Mutating a nanobody against the SRP54 helical bundle

The target was the helical bundle domain of an archaeal SRP54 protein, part of the signal recognition particle that directs new proteins to membranes. The binding site spanned several helices and adjoining loops, with both hydrophobic and polar side chains.

Target sequence: MALEGLSRGIFRSLGFLRSKRRLDEDELKEMTKSLRRALQEADFNVRQTKEIVERLEDRMREEEPRPGLDLQTHAMNILYMELV

Starting nanobody, 121 residues: QVQLVESGGGSVQAGGSLRLSCAASGVTSSIDTMGWFRQAPGKQREFVAAISSSGDITYYADSVKGRFTITRDNAKNTMYLQMDSLKPEDTAVYYCNALAVDAGRYLRAYWGQGTQVTVSS

The two are predicted to dock like this:
């Protein structure tokens, strides 16, 4: 249940990015709030959750996706790289 | 600790198929999500596909949807990527990835060393 919730939570939280080319600040905050909630519901470390969500938010503001790269894939790339 | 080893890469003509494998070893009971990323020359690494711990939920990047299929055999701790209708744009080093939960409920990402896929026109 909780492990299945992780995959579902991540892809649901980032799923609305599929149709977007860019995010405004309110949309970015809503995405990261949804991701934080999904990780918290899966009972992951609270400190790590905060750090990952904050770094994802910062990098989404700072980095444009490469030409031709969809926003969801861009966010997935960032998220996975911050888990290293 | 989780170790990941990719295999099955190679060269193929456009329109052809390849099947990649990723074998996991070590503390494999800690693995949740597995997936594939790829890195083409001069580009940053990008998400390709992911599969849930049970294998019931899959996600694909738009660029590969309908052509690639990710599957997982938990009895063998192995994940597969079936790549059909390959295009030159799919040329990249393919990396397998696992998200695992360690002590303290920390989420960790593990990566393989990569396998080269080359699609010629």
């Amino acid at each position: 249940m909780a492990l299945e919730g992780l995959s579902r939570g991540i892809f649901r939280s980032l799923g609305f990015l599929r149709s977007k080319r860019r995010l405004d600040e309110d949309e970015l905050k809503e995405m990261t709030k949804s991701l934080r909630r999904a990780l918290q519901e899966a009972d992951f470390n609270v400190r790590q959750t905060k750090e990952i969500v904050e770094r994802l938010e910062d990098r989404m503001r700072e980095e444009e996706p490469r030409p031709g790269l969809d926003l969801q894939t861009h966010a997935m790339n960032i998220l996975y790289m911050e888990l290293v | 600790q989780v170790q990941l080893v990719e295999s099955g890469g190679g060269s193929v003509q456009a329109g052809g198929s390849l099947r990649l494998s990723c074998a996991a070893s070590g503390v494999t009971s800690s693995i949740d999500t597995m997936g594939w990323f790829r890195q083409a020359p001069g580009k940053q690494r990008e998400f390709v596909a992911a599969i849930s711990s049970s294998g019931d939920i899959t996600y694909y990047a738009d660029s590969v949807k309908g052509r690639f299929t990710i599957t997982r055999d938990n009895a063998k701790n192995t994940m597969y990527l079936q790549m059909d209708s390959l295009k030159p744009e799919d040329t990249a080093v393919y990396y397998c990835n696992a998200l695992a939960v360690d002590a303290g409920r920390y989420l960790r990402a593990y990566w393989g060393q990569g396998t080269q896929v080359t699609v010629s026109s």

Residues are numbered sequentially along each chain, not by an antibody scheme. All structures and binding effects here are model predictions, and experiments might show otherwise. Each trial mutated the nanobody and was compared with the baseline, the best design up to that point.

Trial 1 made Leu107Ile in CDR3, where leucine lay against target Leu6, Phe44 and Leu83 and its backbone hydrogen-bonded to target Gln48. Our model suggested that the mutation enhanced recognition, and it entered the baseline. Isoleucine kept the same partners, so the contacts do not explain the gain, though branching nearer the backbone may have suited this hydrophobic patch.

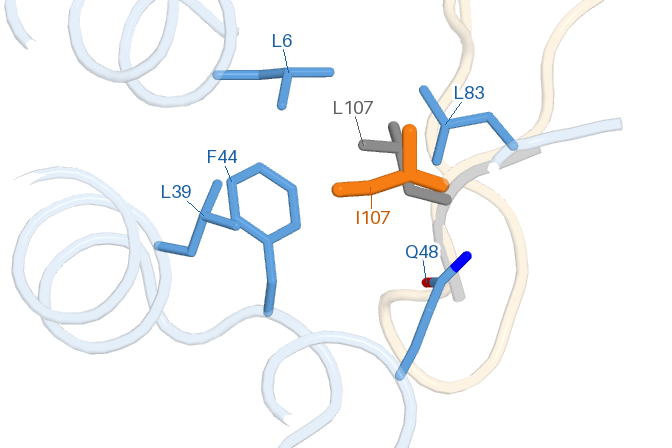
Leu107Ile beside target Leu6, Leu39, Phe44, Gln48 and Leu83, with the old side chain gray, the new one orange and target residues blue. Each close-up shows one of several predicted models, with close polar atoms joined by dashes; the text follows the consensus of the predictions, so the two can differ.

Trial 2 made Tyr106His next door. The tyrosine hydrogen-bonded to target Asn45 and rested on Asn45 and Gln48. The model said the interface was about as strong as before, so the baseline stood. Histidine reproduced those interactions, suggesting that a smaller polar ring could serve these amides equally well.

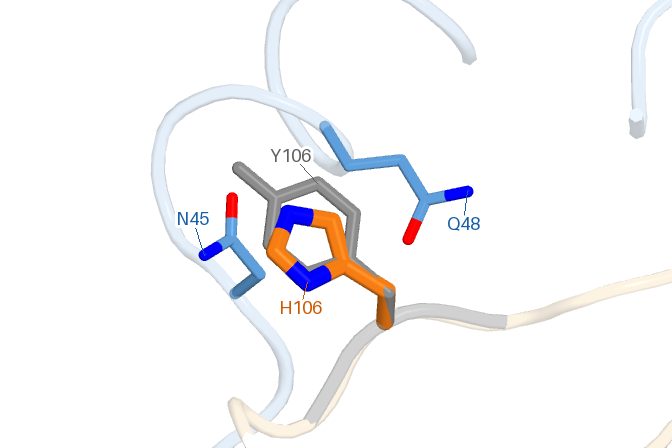
Tyr106His beside target Asn45 and Gln48.

Trial 3 combined Asp32Asn + Ile107Leu. Asp32, in CDR1, touched target Leu3 and Leu6 and hydrogen-bonded to Ser7, while Ile107 occupied the hydrophobic patch. Afterward the predicted affinity was lower, and both mutations were dropped. Asn32 hydrogen-bonded to target Leu3 and Ser7 but left Leu6, and Leu107 kept isoleucine's partners. Undoing the first trial plausibly contributed, although the effect of Asn32 was not isolated.

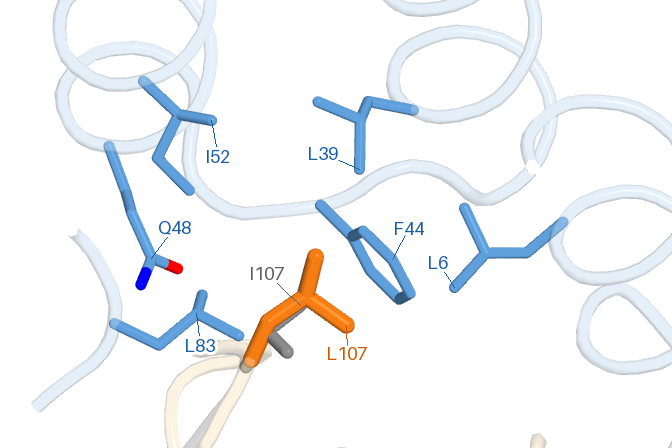
Ile107Leu with target Leu6, Leu39, Phe44, Gln48 and Leu83.

Trial 4 brought together Ser53Arg + Ile57Leu + Asn97Thr. In CDR2, Ser53 hydrogen-bonded to target Glu4 and Ile57 lay on target Arg8 and Phe11, while Asn97 in CDR3 met target Tyr80. The computed verdict was a gain, and all three were carried forward. Arg53 only grazed target Glu4 and Ser7, and Leu57 and Thr97 kept their predecessors' partners. No clear cause emerged, and no single mutation can take the credit.

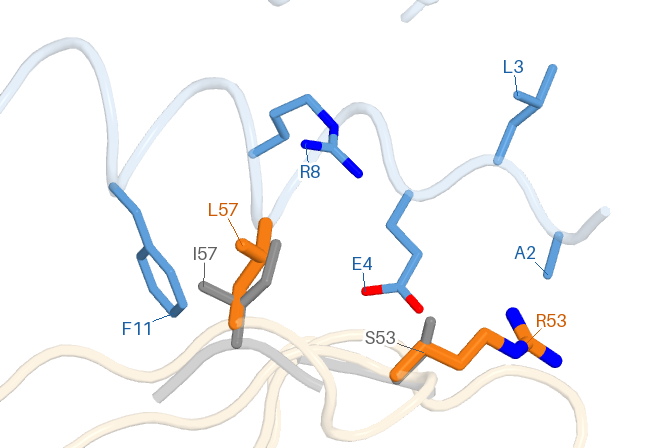
Ile57Leu and Ser53Arg near target Leu3, Glu4, Arg8 and Phe11.

Trial 5 made Leu57Arg, replacing the leucine that covered target Arg8 and Phe11. Against the baseline, the variant lost heavily on predicted affinity and was discarded. Arg57 gave up Phe11 and put its positive charge close to Arg8, while the nanobody's Tyr59 lost target Gln72 and Met76. Repulsion and poorer hydrophobic packing probably both mattered.

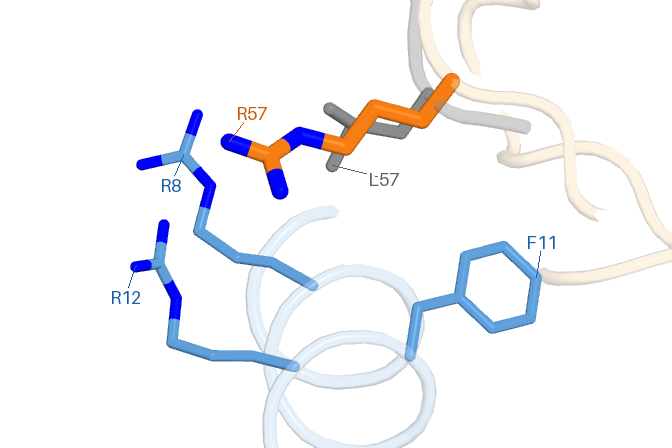
Leu57Arg with target Arg8, Phe11 and Arg12.

Trial 6 made Thr97Phe, where threonine sat against target Tyr80. Our model suggested that this hindered recognition, so threonine stayed. Phenylalanine still touched Tyr80, but contacts shifted elsewhere, with the nanobody's Ser54 losing its hydrogen bonds to target Glu4. The ring may have been too bulky to fit without moving the binder.

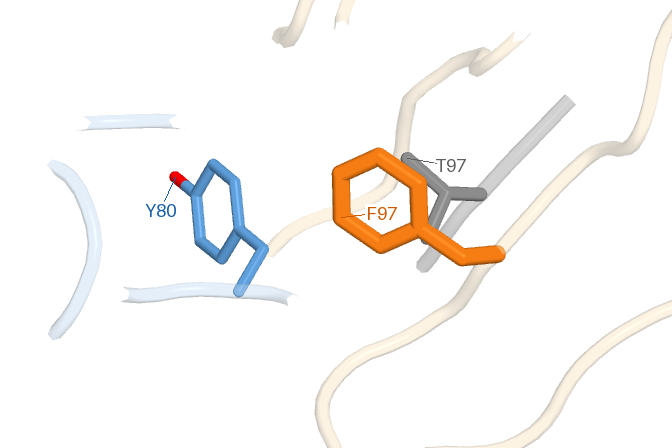
Thr97Phe beside target Tyr80.

Trial 7 made Tyr59Phe in CDR2. The tyrosine contacted target Phe11, Gln72 and Met76, with a hydrogen bond to Gln72. The model said the interface became much stronger, and this variant became the baseline. Phe59 gave up the hydrogen bond but kept those neighbors and also reached target Leu14, Gly15 and Arg18. A hydroxyl is costly to bury, and removing it probably let the ring settle more fully between the helices.

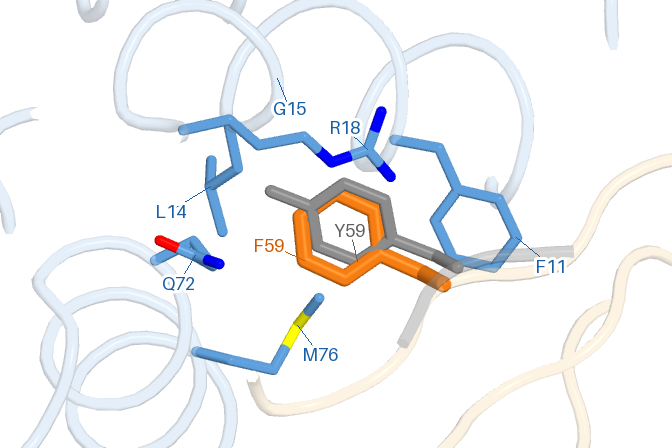
Tyr59Phe among target Phe11, Leu14, Gly15, Arg18, Gln72 and Met76.

Trial 8 made Phe59Gly, removing the ring that reached from target Phe11 to Met76. The predicted affinity was far lower, and phenylalanine was retained. Glycine barely met Phe11 and lost the other partners, presumably leaving a hydrophobic hollow unfilled.

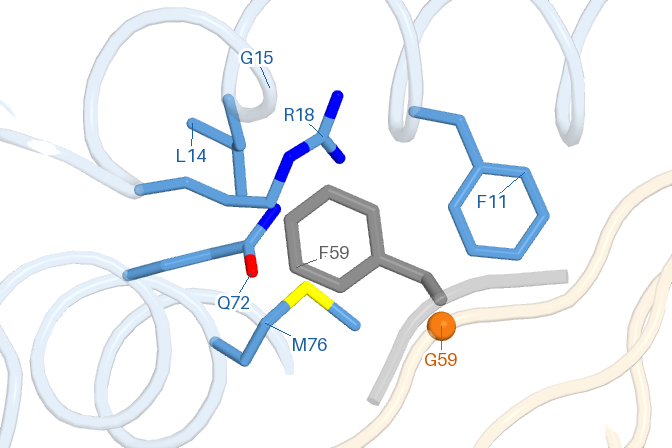
Phe59Gly with target Phe11, Leu14, Gly15, Arg18, Gln72 and Met76.

Trial 9 made Tyr106Pro, at the tyrosine resting on target Asn45 and Gln48. The computed verdict was a large loss, leaving the baseline unchanged. Proline hardly touched either residue, and the neighboring Arg105 lost its hydrogen bonds to the backbone of target Ala42 and Asp43. Since histidine had been tolerated, proline's rigid backbone may have distorted CDR3.

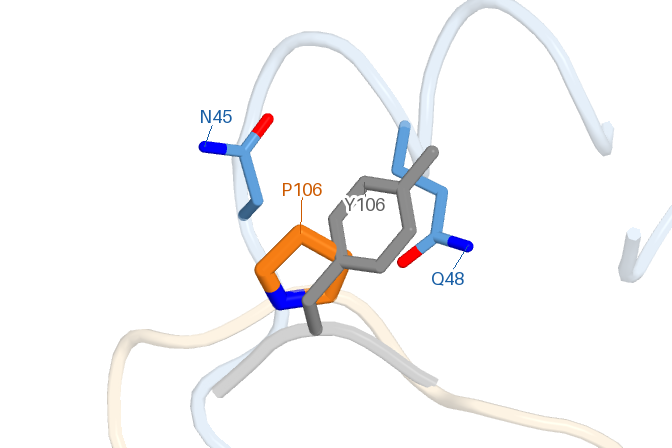
Tyr106Pro beside target Asn45 and Gln48.

Trial 10 paired Asp32Arg + Tyr106Asn. In this baseline, Asp32 touched target Leu6 and hydrogen-bonded to Ser7, and Tyr106 still lay on target Asn45 and Gln48. The variant won on predicted affinity, and both mutations were adopted. Arg32 traded the hydrogen bond for contact with Leu3 as well as Leu6, Asn106 kept tyrosine's partners, and the nanobody's Ser52 gained a hydrogen bond to target Glu4. Arginine's long aliphatic stem may have suited the leucines, but neither mutation was tested alone.

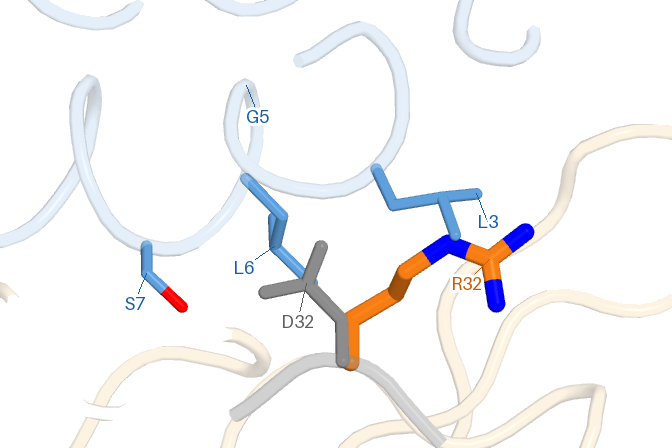
Asp32Arg near target Leu3, Gly5, Leu6 and Ser7.

Trial 11 made Thr97Ala, again at the contact with target Tyr80. Our model suggested that this greatly hindered recognition, and it was rejected. Alanine still touched Tyr80, while the nanobody's Ile107 lost a contact it had acquired with target Leu39. With phenylalanine also unfavorable, the position seemed to need an intermediate size, perhaps to support CDR3.

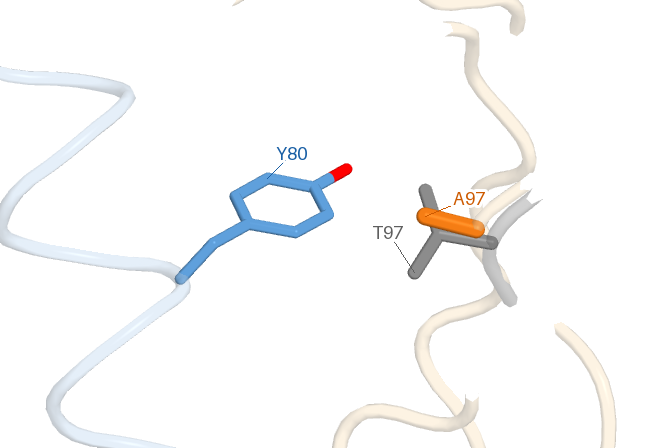
Thr97Ala beside target Tyr80.

Trial 12 made Ile51Thr in CDR2, where isoleucine only brushed target Ser7 and Phe11. The model said the interface held at about the same strength, and the baseline was kept. Threonine was equally peripheral, which probably explains why its polarity mattered little.

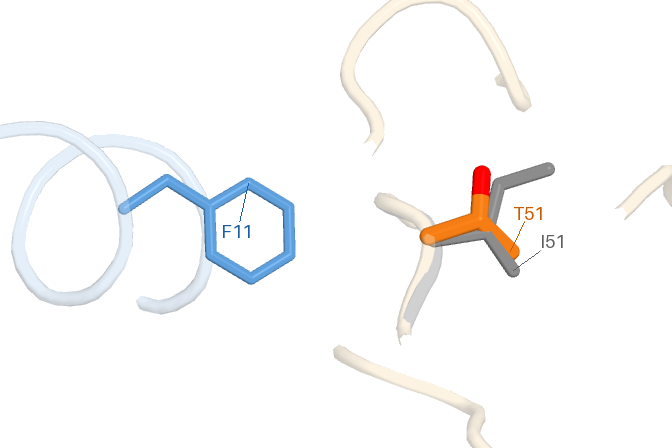
Ile51Thr near target Phe11.

Trial 13 combined Arg105Leu + Ile107Val. Arg105 hydrogen-bonded to the backbone of target Ala42, Asp43 and Asn45 and lay along Phe44, while Ile107 contacted target Leu6, Leu39, Phe44 and Leu83. The predicted affinity dropped sharply, and neither mutation was kept. Leu105 retained the backbone-to-backbone bond with Asn45 but lost the bonds to Ala42 and Asp43, and the shorter Val107 missed Leu39. Either loss could have been responsible.

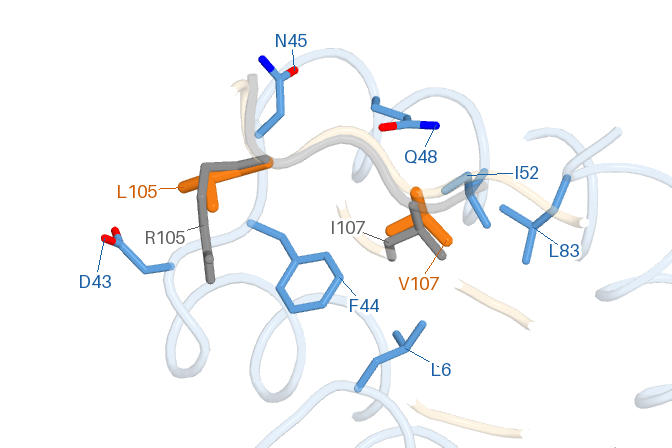
Ile107Val and Arg105Leu with target Leu6, Asp43, Phe44, Asn45, Gln48 and Leu83.

Trial 14 made Arg32Val + Thr97Asn + Arg108Asn. Arg32 lay on target Leu3 and Leu6, Thr97 met target Tyr80, and Arg108 in CDR3 had no consistent partner. The computed verdict was a large loss, so the baseline stood. Val32 shifted from Leu3 to Ser7, Asn97 kept Tyr80, and Asn108 skimmed target Val84. The nanobody's Thr33 and Ser52 also lost hydrogen bonds to target Ser7 and Glu4, suggesting a disturbed fit along that helix, though the cause could not be assigned to one mutation.

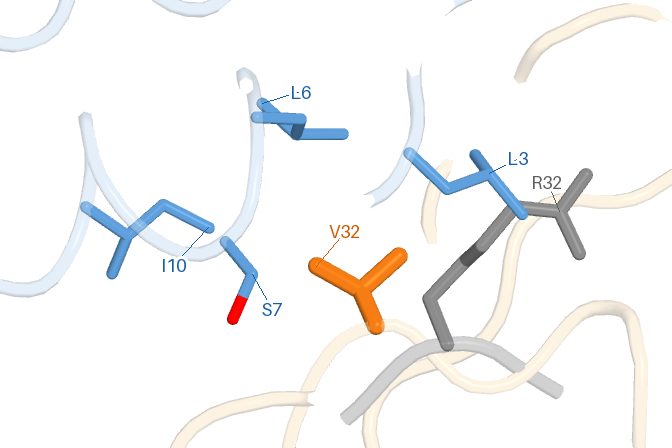
Arg32Val near target Leu3, Leu6, Ser7 and Ile10.

Trial 15 made Arg105Lys, replacing the arginine bonded to the target backbone at Ala42 and Asp43. Against the baseline, the variant roughly tied on predicted affinity and was not adopted. Lysine formed a salt bridge with Asp43 and kept the contacts with Phe44 and Asn45. One polar interaction apparently compensated for the other.

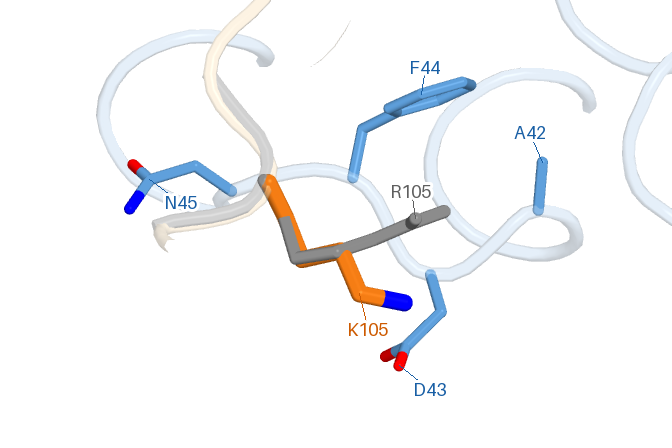
Arg105Lys beside target Ala42, Asp43, Phe44 and Asn45.

Trial 16 paired Leu99Val + Ile107Arg in CDR3. Leu99 touched target Leu6, Tyr80 and Leu83, adjoining the patch held by Ile107. Our model suggested that the pair severely hindered recognition, and it was discarded. The variant could not be placed reliably on the target, so its contacts are unknown. Putting a charge into a hydrophobic patch while shortening a neighbor is a plausible explanation.

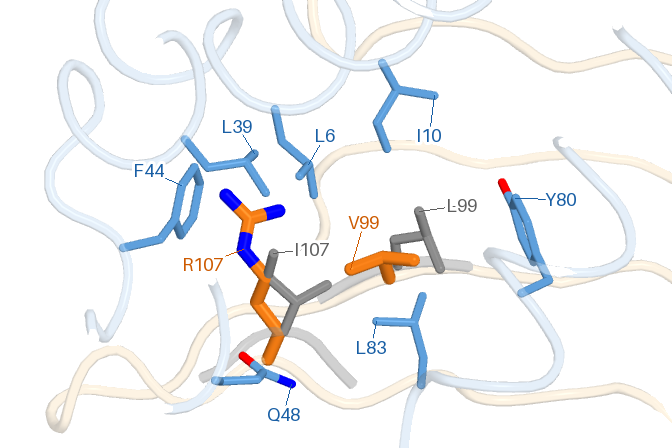
Ile107Arg and Leu99Val laid onto the earlier design's pose, with target Leu6, Leu39, Phe44, Tyr80 and Leu83.

Trial 17 made Arg32Tyr + Ser52Pro + Phe59Tyr. Arg32 covered target Leu3 and Leu6, Ser52 hydrogen-bonded to target Glu4, and Phe59 sat between the helices bearing Phe11 and Met76. The model said the interface became much weaker, and the baseline remained. Tyr32 kept only Leu3, Pro52 touched Ser7 instead of bonding to Glu4, and Tyr59 kept only Phe11. Restoring the hydroxyl probably hurt, given trial 7, but the other mutations may have contributed.

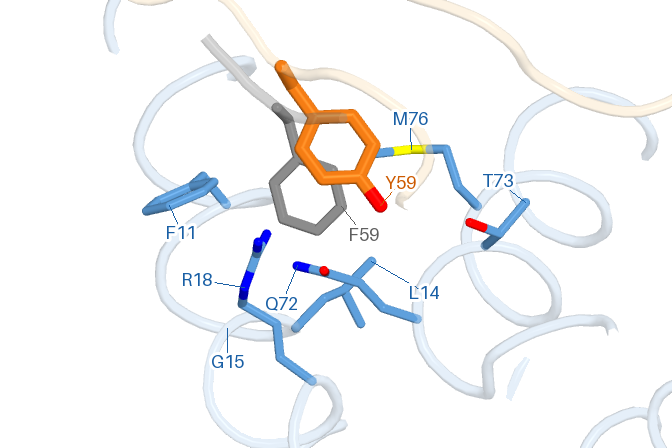
Phe59Tyr with target Phe11, Leu14, Gly15, Arg18, Gln72 and Met76.

The best design overall came from trial 10 and carried Asp32Arg + Ser53Arg + Ile57Leu + Tyr59Phe + Asn97Thr + Tyr106Asn + Leu107Ile. It was predicted to bind far better than the starting nanobody, with a confidently modelled interface.

Final sequence: QVQLVESGGGSVQAGGSLRLSCAASGVTSSIRTMGWFRQAPGKQREFVAAISRSGDLTFYADSVKGRFTITRDNAKNTMYLQMDSLKPEDTAVYYCTALAVDAGRNIRAYWGQGTQVTVSS

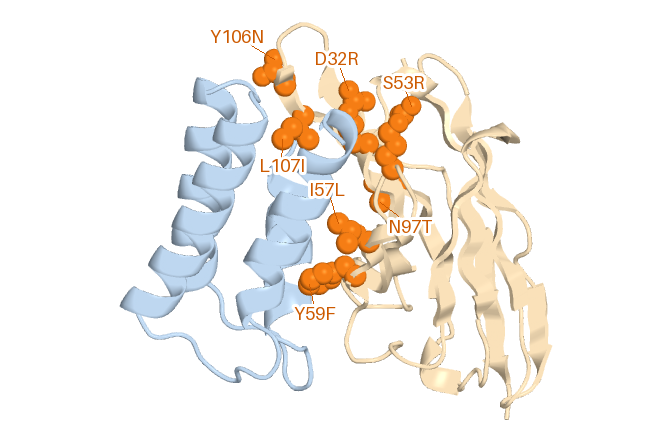
The final complex, with the target pale blue, the nanobody pale orange and side chains that differ from the start shown as orange spheres.

The predictions favored a binder that filled two hydrophobic areas. Around target Phe11 and Met76, they favored phenylalanine at nanobody position 59, with a nonpolar residue such as leucine at 57. Around target Leu6, Phe44 and Leu83, they favored isoleucine at 107, alongside the original Leu99. Target Tyr80 was best met by a modestly sized threonine at 97. At the polar edge, arginine or lysine at 105 suited the target loop around Asp43, and 106 accepted tyrosine, histidine or asparagine. Arginines at 32 and 53 were supported only in combination with other mutations.

The predictions argued against tyrosine or glycine at 59, a positive charge at 57 facing target Arg8, very small or bulky residues at 97, and proline at 106. Less certainly, because these came with other mutations, they also discouraged losing the charge at 105 or introducing one at 107.